# Reading a minibinder interface on a bacterial UBC domain

The target is a bacterial UBC core domain-containing protein, and the binder is an 88-residue minibinder. Every structure here, and every gain, loss or tie, is computed rather than measured.

Target sequence: MDKRIQRIAYEVALAASRYSRTKSAEFDDEDGGWVVIKDFPLPKGYNYERTDVLILLPPNYPQTPPDWFYVDDNLRLANGEEPDHVFYNDTLYDPNDELFGDAPPQMKGWTACCLHIRSWKPAANPLNGHSLLSVCELIRGALNRWKEDPYQLIEDDIDDEDPFA

Starting design: NSWLGPNHVLLRYKIKGKAPGIVVNVEDMTAADIDEEAAKVLRILKDSPEHQAKVREAVAEYKASGDKSTAAKKELMERFAAILAEAQ

Predicted starting complex, target first:
Amino acid sequence: MDKRIQRIAYEVALAASRYSRTKSAEFDDEDGGWVVIKDFPLPKGYNYERTDVLILLPPNYPQTPPDWFYVDDNLRLANGEEPDHVFYNDTLYDPNDELFGDAPPQMKGWTACCLHIRSWKPAANPLNGHSLLSVCELIRGALNRWKEDPYQLIEDDIDDEDPFA
Amino acid sequence: NSWLGPNHVLLRYKIKGKAPGIVVNVEDMTAADIDEEAAKVLRILKDSPEHQAKVREAVAEYKASGDKSTAAKKELMERFAAILAEAQ
């Protein structure tokens, strides 16, 4: 198994153990282009208690961090409103994306959420630097902040930016 | 697989029609978690009733044993990995 793929599998194991209810995940073990964390916990305030999370990895991951994560396109706040920073009405999906071969039809039901990673310091040992653990912690924090009423965030510092910056 | 850590198993199936790699942490797996992983492996083996039967037998034997230790769960996931490798 290629060293990059082996590293991704190891990082997936760490992330799934912490962020997946079932402690399992699926990933692209051929090209290292994607990861799905199963049953990622959602904070209170969403219409689901858990959701699968898709992360697309750049070809040179871990050197370059992911820019986006994806959730079920039916994800809503518990009151039926759309959370902040979820792009339901825009195809943020790259039309040349080859994630699943015939990926565009198989990507139905995923909607994009922007990651804003400004400082990314991977290490040869993933335990010593940023990794998919770091990405999942950012995702958890973003989903928690995005459920808040936008009109009630005026006095809070806007921390839906990358905490690594 | 030792590089993943003592409680992790990697499930891989490399034949026509891509299947994902699956990483499983067996620590504290519930019966429902085991059924969910078995269902994933059964879907991967959709065209092999013989290997699906082996998966179902492995689950039945695990359940009948009453052994819910981490070691027993790891052995079950390793049996899934072996069945997938055989089916390739």

The binder's second strand pairs with the target strand around Ala25 and Phe27. Binder Trp3, Leu4 and His8 lie against a target helix, while the binder's first helix adds polar contacts. Each variant makes one change to the running best, initially the starting design.

## Gly21→Ala

Problem: Would Gly21→Ala make the binder better?

Solution: Probably not; it looks far worse. Gly21, in the second strand, makes a backbone hydrogen bond with target Phe27. Alanine adds only a methyl group, yet no reliable binding arrangement emerges. The contacts do not explain why.

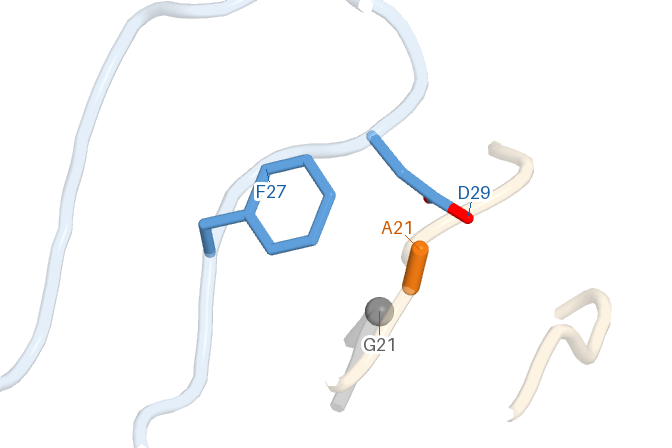
Gly21→Ala overlaid on the earlier pose near target Phe27 and Asp29, with the old side chain gray, the new one orange and target residues blue. Here and below, any dashes link polar atoms that lie close in one sampled model; only those that persist from model to model count as bonds in the text.

## Pro20→Arg

Problem: Does Pro20→Arg reduce predicted affinity?

Solution: Yes, sharply. Pro20, in the second strand, rests against target Glu26 and Trp34; with arginine, the binder's placement becomes uncertain. A long, charged chain may be a poor substitute for a compact ring that also stiffens the backbone.

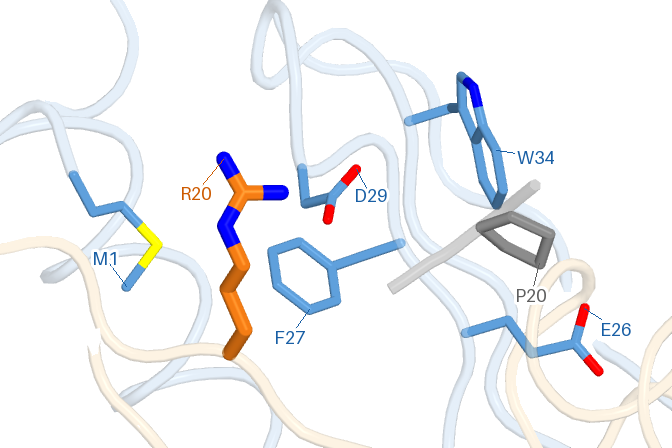
Pro20→Arg overlaid on the earlier pose, with target Glu26, Phe27 and Trp34.

## Glu37→Ile

Problem: How does Glu37→Ile fare against the running best?

Solution: It is predicted to fare far worse. Glu37, in the first helix, hydrogen-bonds to target Ser24, which isoleucine's side chain cannot do. Binder Leu10, Arg12 and Pro20 also lose contacts, and new bonds from binder Ala19 to target Asp29 and Glu30 apparently cannot compensate.

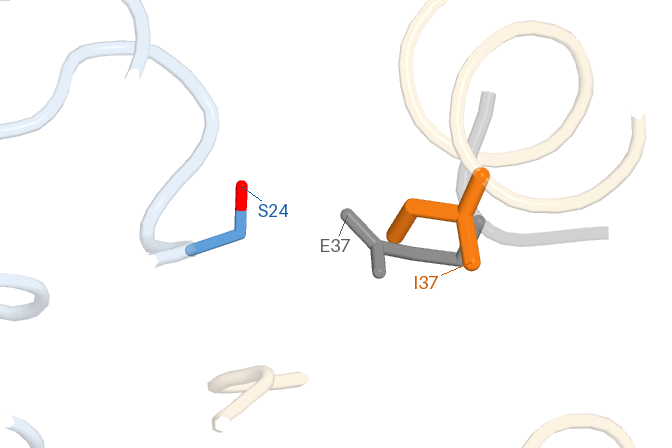
Glu37→Ile with target Ser24.

## His8→Val

Problem: Would His8→Val improve the binder?

Solution: Probably, yes; it looks better. His8, in the first strand, touches target Ala13 and hydrogen-bonds to target Ser17. Valine keeps only the Ala13 contact. Its strand-favoring, nonpolar side chain may suit that spot well enough to outweigh the lost bond. This variant becomes the running best.

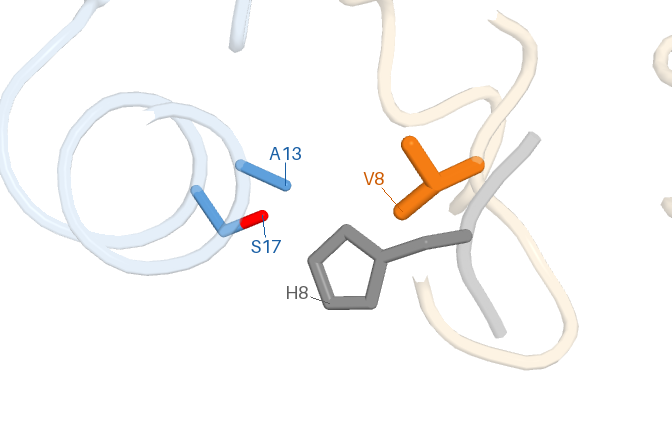
His8→Val with target Ala13 and Ser17.

## Pro20→Arg alongside Val8

Problem: With Val8 present, does Pro20→Arg weaken predicted binding?

Solution: Yes, greatly. Proline here leans on target Trp34, and arginine again leaves the complex poorly defined. Both results suggest that proline's fit against the aromatic ring matters.

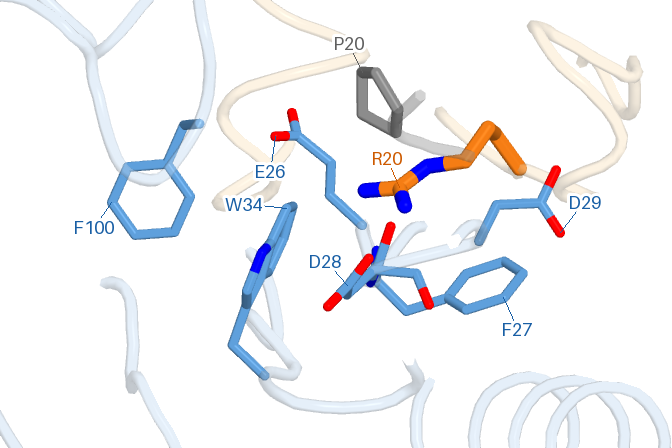
Pro20→Arg overlaid on the earlier pose, with target Glu26, Asp29 and Trp34.

## Arg12→Leu

Problem: How does Arg12→Leu compare with the running best?

Solution: It fares far worse in the prediction. Arg12, in the first strand, touches target Met1 and forms a salt bridge with target Asp29. With leucine, no dependable pose appears, plausibly because the charge pairing is gone.

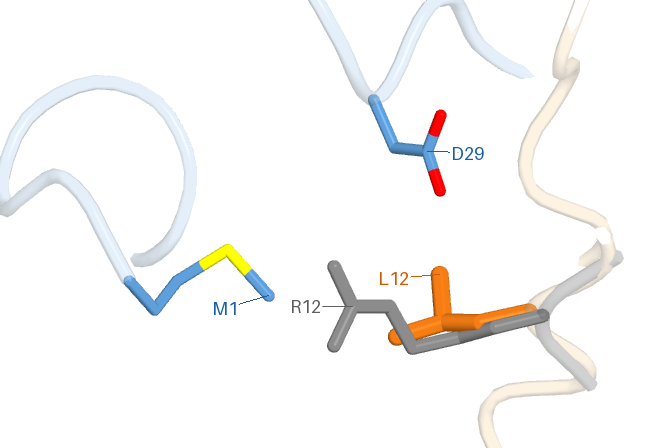
Arg12→Leu with target Met1 and Asp29.

## Lys16→Asp

Problem: Would Lys16→Asp make a better binder?

Solution: Probably not; it looks worse. Loop residue Lys16 only grazes target Gly101, and aspartate makes no lasting contact. That target loop is rich in acidic residues, so a negative charge may be repelled.

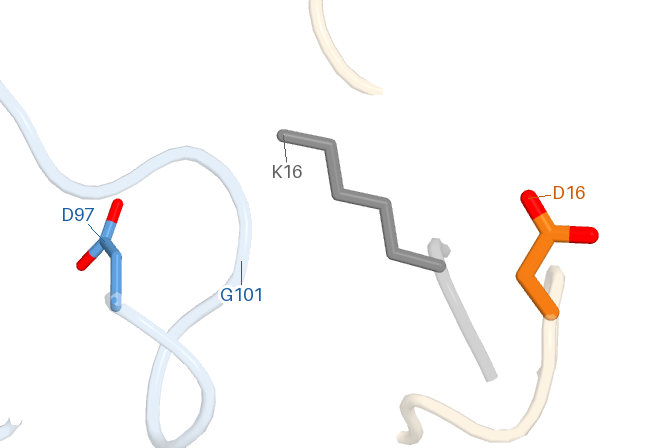
Lys16→Asp with target Asp97 and Gly101.

## Leu4→Val

Problem: Does Leu4→Val lower the expected affinity?

Solution: Yes, by a wide margin. Leu4, in the N-terminal loop, lies against Ala9 and Tyr10 of the target helix. The valine variant has no convincing placement; its shorter side chain may not reach that surface.

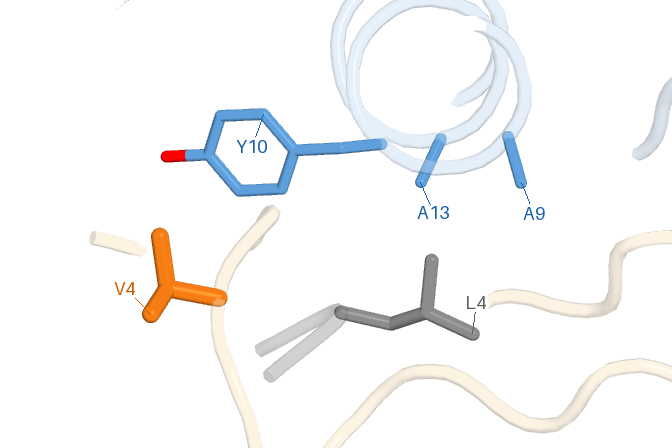
Leu4→Val overlaid on the earlier pose, with target Ala9, Tyr10 and Ala13.

## Asp28→Arg

Problem: How does Asp28→Arg fare against the target?

Solution: It is modelled as far worse than the running best. Asp28, in the loop after the second strand, forms a salt bridge with target Lys23. Arginine leaves the pose in doubt, probably because attraction turns into repulsion.

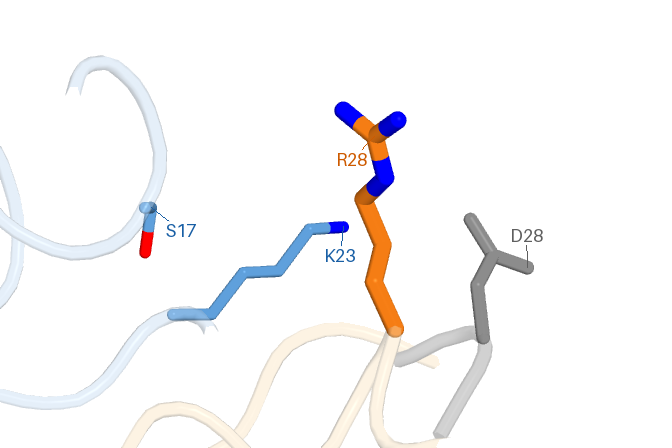
Asp28→Arg overlaid on the earlier pose, with target Ser17 and Lys23.

## Asn25→Tyr

Problem: Would Asn25→Tyr help the binder?

Solution: Probably not; it looks much worse. Asn25, in the second strand, hydrogen-bonds to target Ser17 and meets target Lys23 through packing and a backbone bond. Tyrosine holds no stable contact, the binder shifts, and its Trp3 loses target Met1, Ala9 and Tyr10. The ring may be too bulky here.

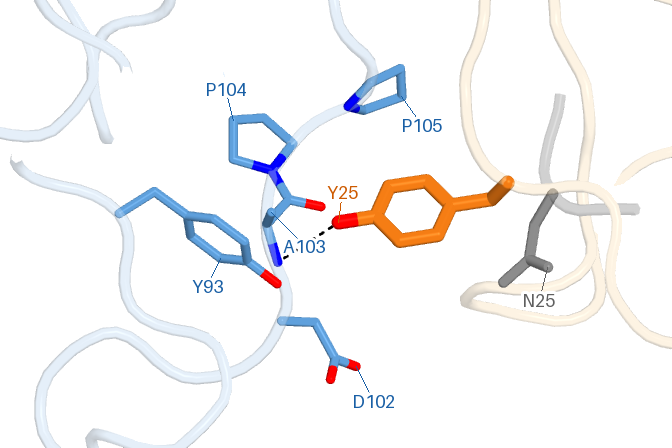
Asn25→Tyr with the old binder overlaid on the new pose, showing target Tyr93, Asp102 and Pro104.

## Ala19→Leu

Problem: Does Ala19→Leu reduce computed affinity?

Solution: Yes, substantially. In the running best, loop residue Ala19 makes backbone hydrogen bonds with target Asp29 and Glu30. Leucine merely brushes them, suggesting that its bulk keeps the backbones apart.

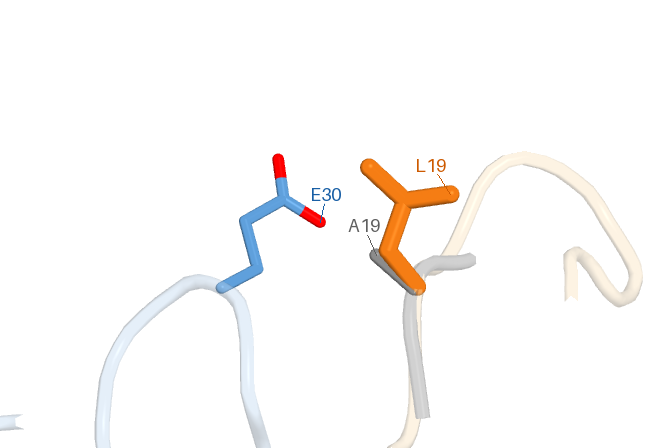
Ala19→Leu with target Glu30.

## Trp3→Leu

Problem: How does Trp3→Leu measure up to the running best?

Solution: It is expected to fare far worse. Trp3, in the N-terminal loop, covers target Met1, Gln6, Ala9 and Tyr10. Leucine yields no trustworthy pose, perhaps because it cannot span the same patch.

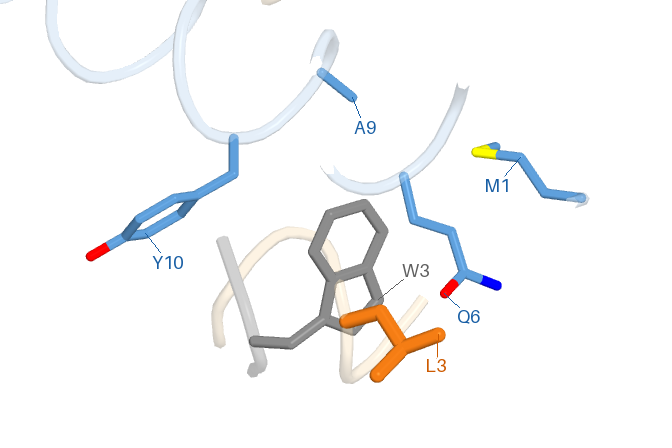
Trp3→Leu with target Met1, Gln6, Ala9 and Tyr10.

## Asn25→Asp

Problem: Would Asn25→Asp make the binder better?

Solution: Probably not; it looks far worse. Aspartate keeps asparagine's bonds to target Ser17 and Lys23 and also presses against Ser17, so the contacts do not explain the drop. Taken with the tyrosine result, this suggests the position needs both modest size and neutrality.

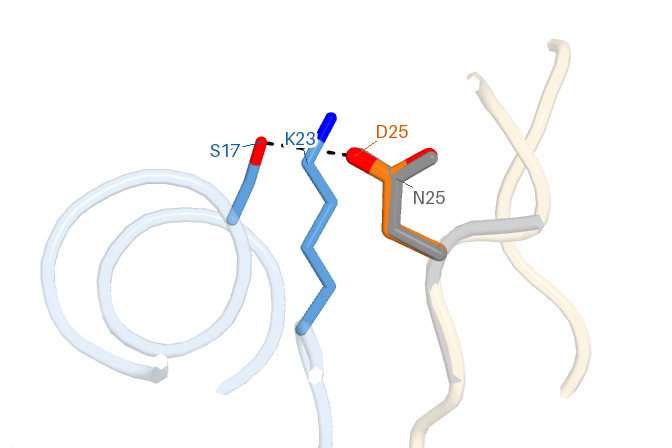
Asn25→Asp with target Ser17 and Lys23.

## Gly21→Ala alongside Val8

Problem: With Val8 present, does Gly21→Ala reduce predicted affinity?

Solution: No, it raises it. Alanine keeps the backbone bond to target Phe27 and adds packing against Phe27 and Asp29. Binder Ala19 gains another bond to target Glu30, and binder Ile22 now touches target Glu26. The methyl group may tighten the fit.

The earlier Ala21 variant differs only in having His8, so the effect appears to depend on that background, though the contacts do not show why. This variant becomes the running best.

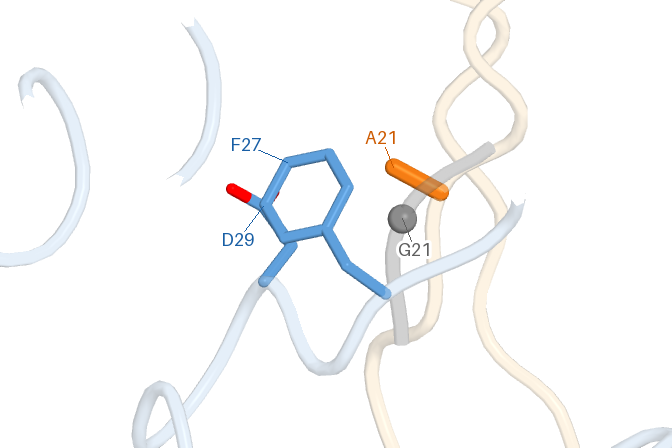
Gly21→Ala with target Phe27 and Asp29.

## Lys18→Arg

Problem: How does Lys18→Arg fare against the running best?

Solution: It is predicted to fare about equally. Loop residue Lys18 skims target Glu30, Glu98, Phe100 and Gly101; arginine skims target Asp28, Glu30 and Glu98. Either presumably supplies a loose positive charge near acidic groups. Lysine stays.

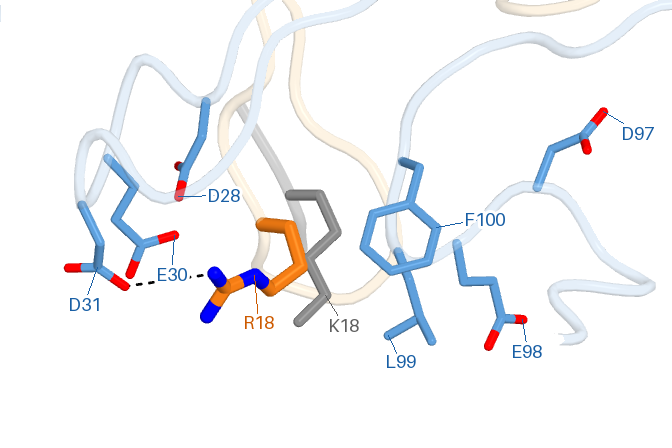
Lys18→Arg with target Asp28, Glu30 and Glu98.

## The final design

The best design carries His8→Val and Gly21→Ala. It is predicted to be far better than the start, with a confidently modelled interface.

Final sequence: NSWLGPNVVLLRYKIKGKAPAIVVNVEDMTAADIDEEAAKVLRILKDSPEHQAKVREAVAEYKASGDKSTAAKKELMERFAAILAEAQ

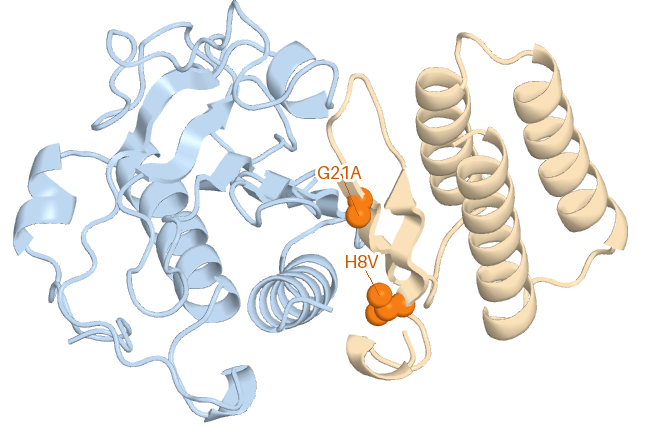
The final complex, with the target pale blue, the binder pale orange and the changed side chains as orange spheres.

## What this target wants

Against the target helix, the predictions favor a broad aromatic at binder position 3, leucine's reach at 4 and a compact nonpolar residue at 8. Along the paired strand and its approach, they favor small Ala19, rigid Pro20 and neutral, polar Asn25, with Ala21 preferred only alongside Val8. Binder Val23 also packs and pairs here, but is untested.

Around this core, they favor complementary polar groups. Binder Arg12 meets target Asp29, binder Asp28 meets target Lys23, and binder Glu37 bonds to target Ser24. In the final model, binder Lys16 also forms salt bridges with target Asp97 and Asp102. Position 18 accepts lysine or arginine.

The predictions argue against shrinking binder positions 3 or 4, enlarging 19, 20 or 25, putting a negative charge at 25, reversing the charges at 16 or 28, and making 12 or 37 nonpolar.